Designing a nanobody against XerD

How can a binder grip a surface where opposite charges lie among greasy side chains? This site on XerD, a site-specific recombinase from Alphaproteobacteria, mixes arginines and acidic residues with phenylalanine, valine and proline. Covering it means burying nonpolar surface without stranding a charge. Every structure and outcome here is computed, and none has been confirmed by experiment.

Target: MATLPIDRPVSPLRQRMIDDMTMRAMRSRTQHDYVRHVRAFAAFLRRSPDTATAEDVRRFQLHQREHGVGESVINGSVSALRFLFDVTLERPDLSRRPVLAHRPRSCLTY

Starting nanobody: QVQLVESGGGLVQAGGSLRLSCAASGSSSDFYSEGWYRQAPGKQRELVAAISKGGRTYYADSVKGRFTLSRDNAKNTVYLQMNSLKPEDTAVYYCNVGAYSEYWGQGTQVTVSS

Co-folded model of the target and the binder:
Amino acid sequence: MATLPIDRPVSPLRQRMIDDMTMRAMRSRTQHDYVRHVRAFAAFLRRSPDTATAEDVRRFQLHQREHGVGESVINGSVSALRFLFDVTLERPDLSRRPVLAHRPRSCLTY
Amino acid sequence: QVQLVESGGGLVQAGGSLRLSCAASGSSSDFYSEGWYRQAPGKQRELVAAISKGGRTYYADSVKGRFTLSRDNAKNTVYLQMNSLKPEDTAVYYCNVGAYSEYWGQGTQVTVSS
């Protein structure tokens, strides 16, 4: 195998999430996207995501909206956070707290 | 695809008990938690109790000590035993898989009279 890049140490939580995604045969692009979203959430928290509360999730999504984050990015973060909470952290109390961005359903077709 | 069917609701006096069942059919949900949610009129749906695939349980503070989850893997069924019921437990109860499905069935009505 070619030489791997030298990176900062991967946190145990991040490695656990990567392992969980790998065991589910998730594509590398999807894994990269999920890790990026969780890092953004951790940066917002300034704490490890395993310490998150329902209020933290609500405030994060408000923060995204206040900073003009697009709906597709918000929805990607929802997918990533739901996986983190439900699968990796086994926190089902939080897994449905992230909400999808509102989108008019088929109203554009009228 | 996982299909979940709720049953066991009804009318009961305060202090009474009910047992709800959530039977799963269809494709595997081996990777996601399963849980009971409830929605009272005019309120948002809330998680009541859940069990992860690793067996870790969660109970909302309002039901701790009164409600108990159990799972029968042979029947692909999760049960919610509800004891010491209170009028504030009145709601439609739904089961669902954690992050797996946006679909919510009709649920099962629980009504606790005082």
């Amino acid at each position: 195998m070619a030489t791997l890049p030298i990176d900062r140490p991967v946190s145990p939580l991040r490695q656990r999430m990567i392992d969980d995604m790998t065991m589910r045969a998730m594509r590398s692009r999807t894994q990269h996207d999920y890790v990026r979203h969780v890092r953004a959430f951790a940066a917002f928290l300034r704490r490890s995501p395993d310490t998150a509360t329902a209020e933290d999730v609500r405030r994060f999504q408000l923060h995204q909206r206040e900073h003009g984050v697009g709906e597709s990015v918000i929805n990607g973060s929802v997918s990533a956070l739901r996986f983190l909470f439900d699968v990796t952290l086994e926190r089902p109390d939080l897994s449905r707290r992230p909400v999808l961005a509102h989108r008019p359903r088929s109203c554009l077709t009228y | 695809q996982v299909q979940l069917v709720e049953s066991g609701g009804g009318l009961v006096q305060a202090g009474g008990s009910l047992r709800l069942s959530c039977a799963a059919s269809g494709s595997s949900s081996d990777f996601y938690s399963e849980g009971w949610y409830r929605q009272a009129p005019g309120k948002q749906r809330e998680l009541v109790a859940a069990i992860s695939k690793g067996g870790r349980t969660y109970y909302a503070d309002s039901v701790k000590g009164r409600f108990t989850l159990s799972r029968d893997n042979a029947k692909n069924t999760v049960y919610l035993q509800m004891n010491s019921l209170k009028p504030e437990d009145t709601a439609v109860y739904y089961c669902n898989v954690g992050a797996y499905s946006e679909y919510w069935g009709q649920g099962t009505q629980v009504t606790v009279s005082s």

Numbering runs sequentially along each chain, without an antibody scheme. All changes are in the binder, and each trial is compared with the best design so far.

1. What do S52E in CDR2 and G98D in CDR3 do? Prediction: The effect is negative. S52 hydrogen-bonds to target E90, and the G98 backbone to target R96. The variant has no reliable placement. Glutamate may repel E90, but neither change is tested alone.

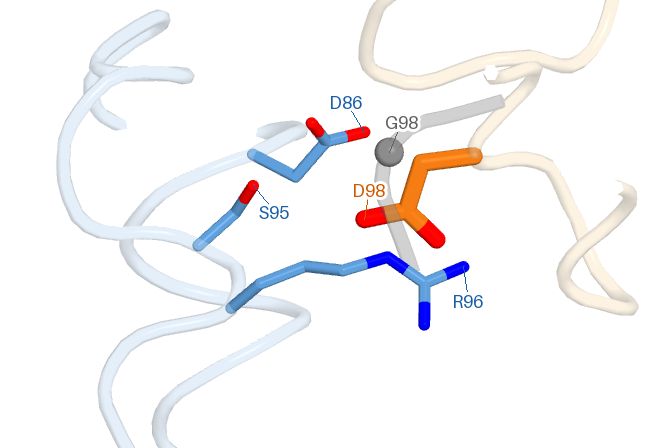
G98D overlaid on the earlier pose near target D86, S95 and R96, with old side chains gray, new ones orange and target residues blue. Here and below, any dashes link polar atoms that lie close in one sampled model; the discussion ignores those that don't recur across predictions.

2. How does F31W in CDR1 fare? Prediction: It is inferior by the score. F31 rests against target R24 and hydrogen-bonds to it through the backbone. With tryptophan, the binding mode becomes uncertain, perhaps because the larger ring fits this arrangement poorly.

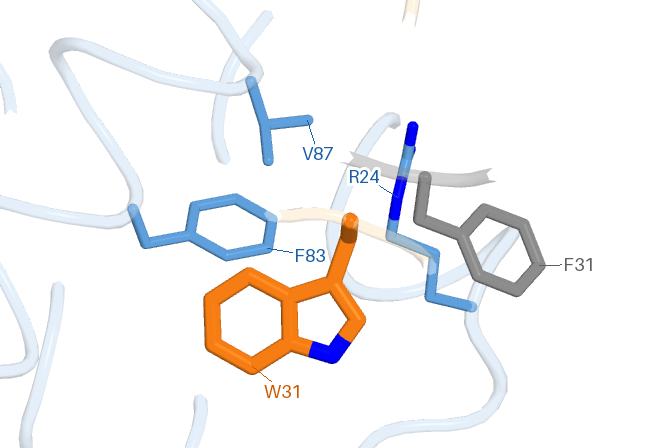
F31W with target R24, F83 and V87.

3. What if S52E comes with E102V in CDR3? Prediction: The effect is negative, and no dependable pose emerges. Valine cannot keep the salt bridges from E102 to target R82 and R96, while glutamate again replaces the serine bonded to target E90. Either could be costly.

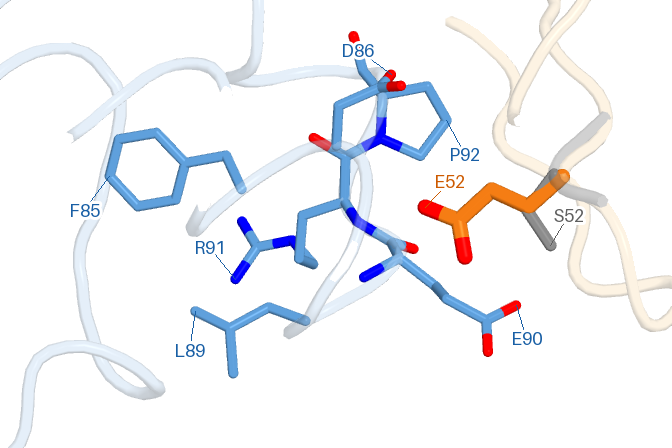
S52E overlaid on the earlier pose near target D86, E90 and P92.

4. What about S52K and Y58E, both in CDR2? Prediction: The pair is inferior by the score, with no settled docking. Lysine might complement target E90, but it is much longer than serine. Y58 lies against target D93, where a glutamate could be repelled.

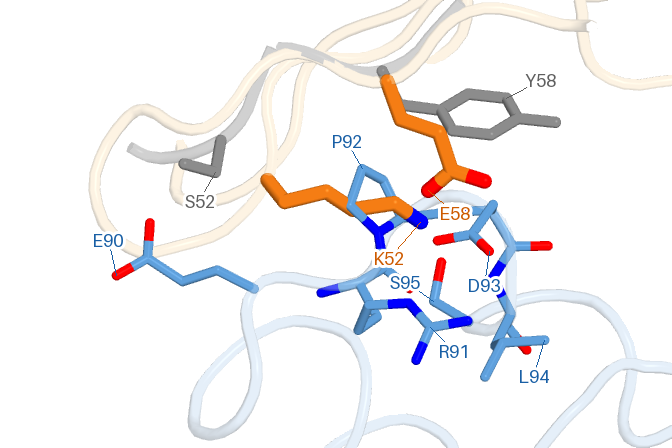
Y58E and S52K overlaid on the earlier pose near target E90, P92 and D93.

5. How do V97L and Y100L affect CDR3? Prediction: Their effect is negative. V97 bonds to target R96 through its backbone, and Y100 only grazes that arginine. These contacts do not explain why the variant lacks a convincing pose.

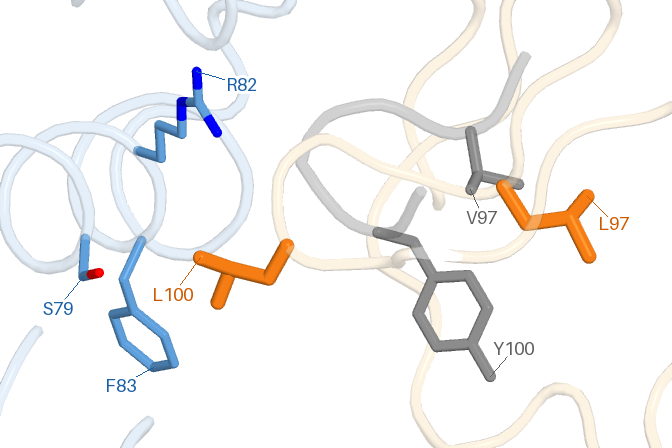
Y100L and V97L with target S79, R82 and F83.

6. What does G98M do in CDR3? Prediction: The variant is superior by the score and becomes the best design so far. Glycine offered a backbone hydrogen bond to target R96; methionine instead lies against target R82 and R96, probably covering their hydrocarbon stems. The binder shifts: Y32 reaches target F83, S33 hydrogen-bonds to R96, and framework L47 leans on R96. In exchange, F31 stops packing against target R24, A99 leaves R82, and S33 loses its backbone bond to target D86.

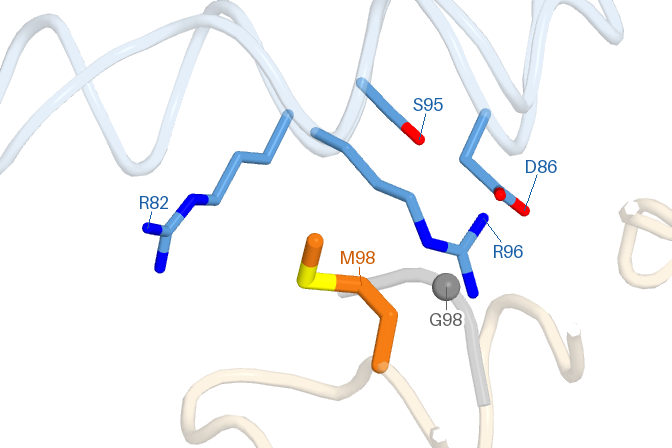
G98M with target R82, D86, S95 and R96.

7. With M98 in place, what follows from S33D in CDR1 and I51R in CDR2? Prediction: The effect is strongly negative, leaving no trustworthy pose. S33 hydrogen-bonds to target R96, while I51 hardly reaches target P92. Aspartate might suit the arginine, but would also bring negative charge near target D86.

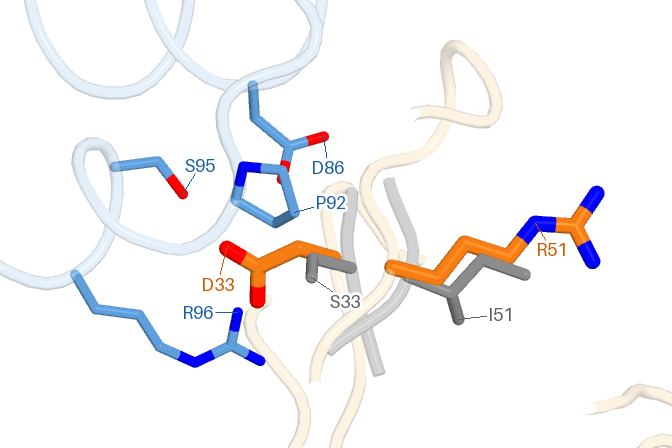
S33D and I51R overlaid on the earlier pose near target D86, P92 and R96.

8. How do Y32D and S33D fare together in CDR1? Prediction: They are far inferior by the score. Y32 covers target F83, D86 and V87, and S33 bonds to target R96. The variant finds no clear placement, plausibly because it removes an aromatic ring and puts two acids near D86.

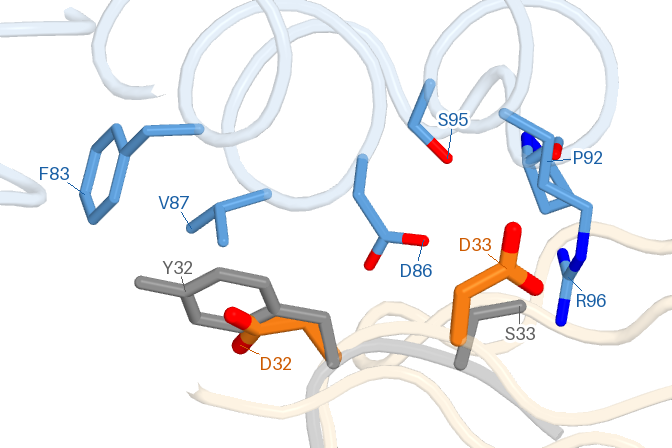
S33D and Y32D overlaid on the earlier pose near target F83, D86, V87 and R96.

9. What comes of S52D and G55Y in CDR2? Prediction: A large negative effect, with the docking unresolved. S52 bonds to target E90 and nestles against target P92, while G55 just brushes E90. Charge repulsion or the loss of a flexible glycine could be responsible.

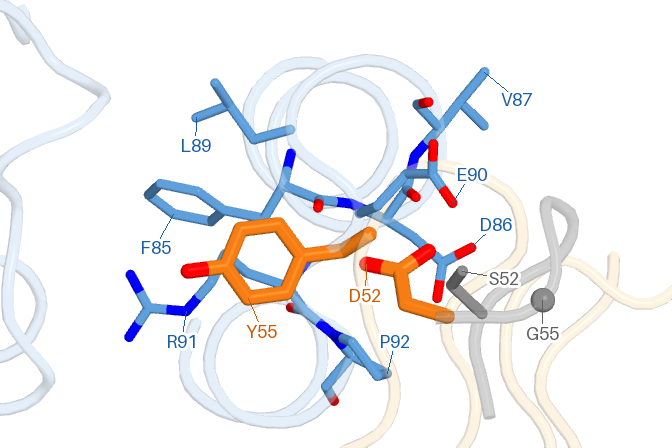
S52D and G55Y overlaid on the earlier pose near target D86, E90 and P92.

10. What happens with Y32W in CDR1 and S52Y in CDR2? Prediction: The variant is much inferior by the score. Y32 already meets target F83, D86 and V87, and S52 sits against target E90 and P92. No reliable pose remains, possibly because one or both replacements crowd the interface.

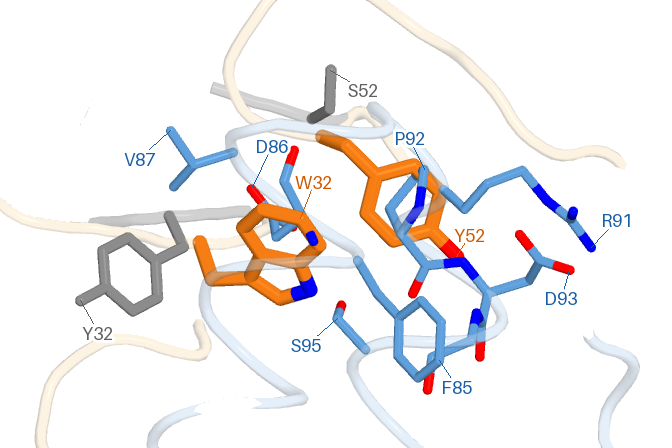
Y32W and S52Y overlaid on the earlier pose near target D86, V87 and P92.

11. What do R56K in CDR2 and E102D in CDR3 bring? Prediction: The effect is positive, and both are carried forward. Lysine rests on target E90 as arginine did. E102 had come to only skim target R82, whereas D102 forms a salt bridge with it, although S52 loses its hydrogen bond to E90. The restored bridge may help, but the pair shares the credit.

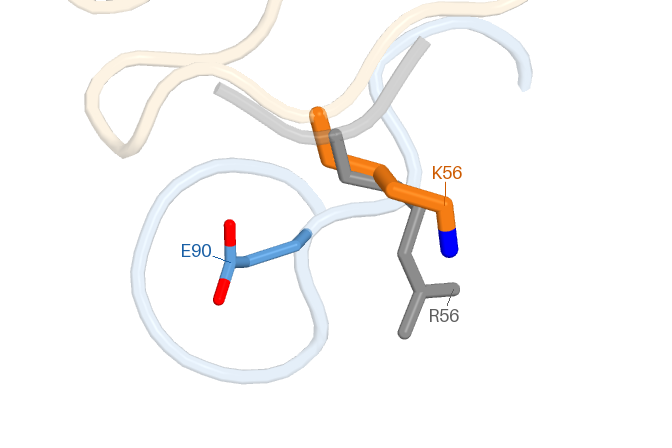
R56K with target E90.

12. What about F31W in CDR1 with Y58W in CDR2? Prediction: This is superior by the score and becomes the best design so far. F31 had no consistent contact by now; W31 spreads over target R82, F83, D86 and V87, while Y32 gives up D86. W58 lies on target D93 as tyrosine did. Since F31W alone was unfavorable in trial 2, its value probably depends on the shifted pose or the accompanying changes.

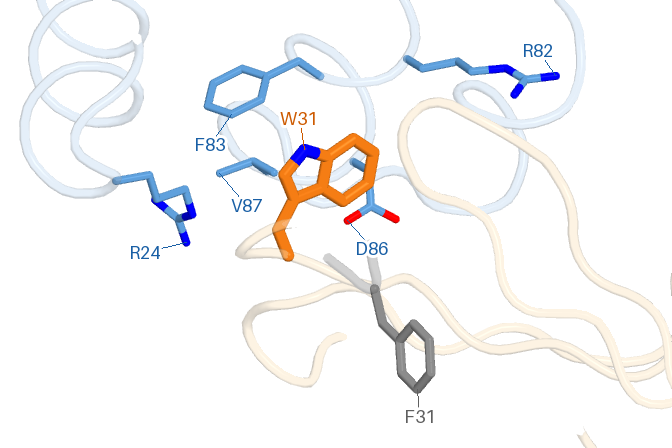
F31W with target R24, R82, F83, D86 and V87.

13. How do S52R and K56R fare in CDR2? Prediction: The effect is sharply negative, with no credible docking. S52 touches target E90 and P92, and K56 touches E90. Arginine at 56 was accommodated earlier, which casts more suspicion on S52R without isolating it.

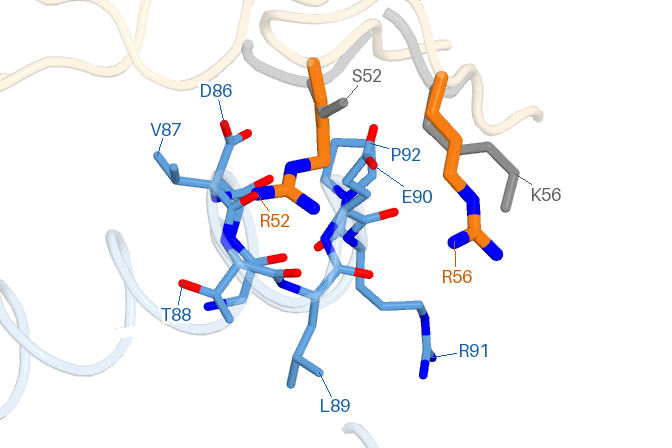
S52R and K56R overlaid on the earlier pose near target D86, E90 and P92.

14. What do S52G and G54M do in CDR2? Prediction: They are far inferior by the score. Glycine gives up serine's packing against target E90 and P92, only grazing P92 and target D86. Position 54, formerly at the fringe of E90, now meets target V87. The binder moves, and W58 gains a hydrogen bond to target D93, but W31 leaves target R82, F83 and D86, likely a poor trade.

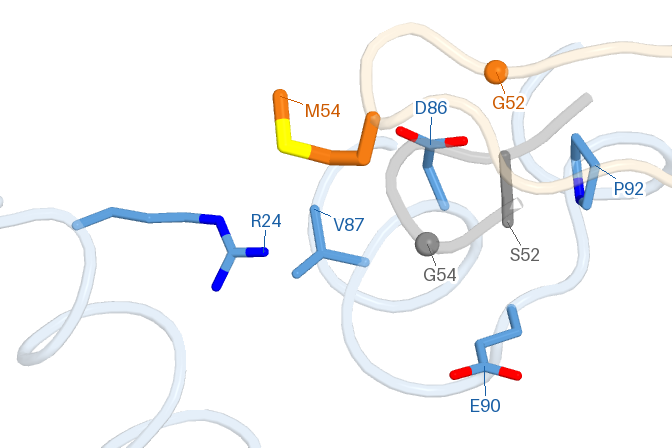
S52G and G54M with target D86, V87, E90 and P92.

15. What results from S33D in CDR1 with D102N in CDR3? Prediction: The effect is strongly negative, and the placement is uncertain. S33 hydrogen-bonds to target D86 and R96, but aspartate normally cannot donate a bond to D86. Asparagine removes the charge behind the salt bridge from D102 to target R82.

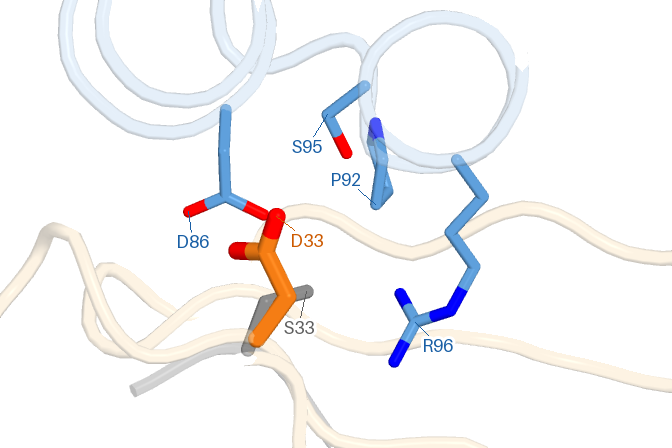
S33D overlaid on the earlier pose near target D86, P92, S95 and R96.

16. What does S33N do alone in CDR1? Prediction: It is far inferior by the score. Asparagine keeps serine's bonds to target D86 and R96, adds one to target S95, and presses against D86 and target P92. Binder Y37 and Y100 also gain hydrogen bonds, to R96 and target R82 respectively. However, M98 loses contact with D86, and D102 loses its salt bridge to R82. The extra bulk may disturb neighbors that matter more than the added bonds.

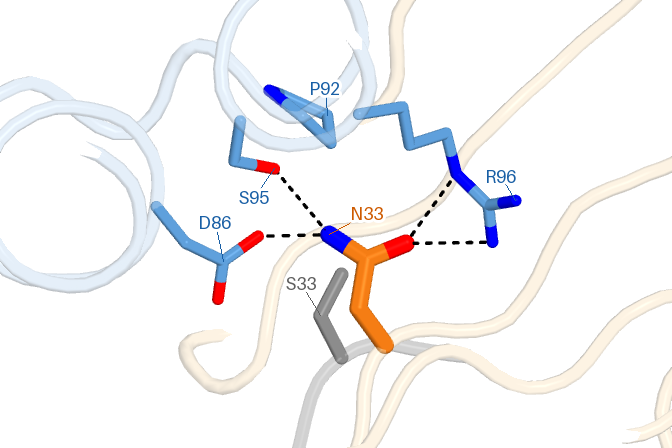
S33N with target D86, P92, S95 and R96.

The best design overall comes from trial 12 and carries F31W, R56K, Y58W, G98M and E102D. It is far superior to the start by the score, though its predicted interface is only moderately confident.

Final nanobody: QVQLVESGGGLVQAGGSLRLSCAASGSSSDWYSEGWYRQAPGKQRELVAAISKGGKTWYADSVKGRFTLSRDNAKNTVYLQMNSLKPEDTAVYYCNVMAYSDYWGQGTQVTVSS

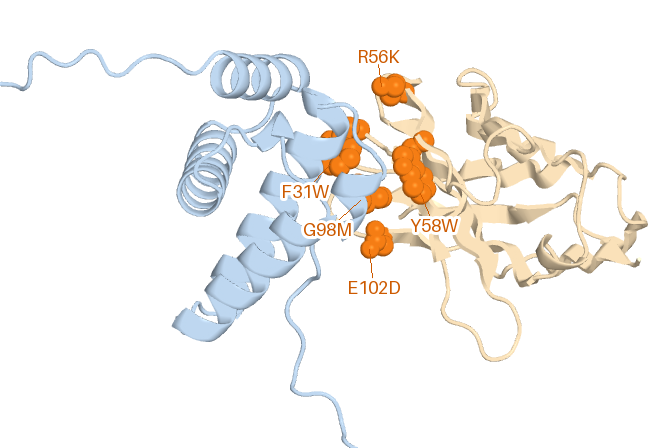
The final complex, with the target pale blue, the binder pale orange and side chains that differ from the start as orange spheres.

What does this target want from a binder? The predictions favor a flexible nonpolar side chain, methionine, at binder position 98, across target R82, D86, S95 and R96. With that in place, they favor a combination: tryptophan at 31 over the target's F83 and V87 patch, tryptophan at 58 against target D93, lysine at 56 beside target E90, and aspartate at 102 paired with R82. Only the methionine's benefit is shown in isolation.

They also favor keeping two small polar binder residues: S33 between target D86 and R96, and S52 against target E90 and P92. Every variant replacing either is inferior, although S52 never changes alone. The predictions argue against placing acids beside target D86, E90 or D93, neutralizing binder position 102, or collecting hydrogen bonds at the expense of existing packing and salt bridges.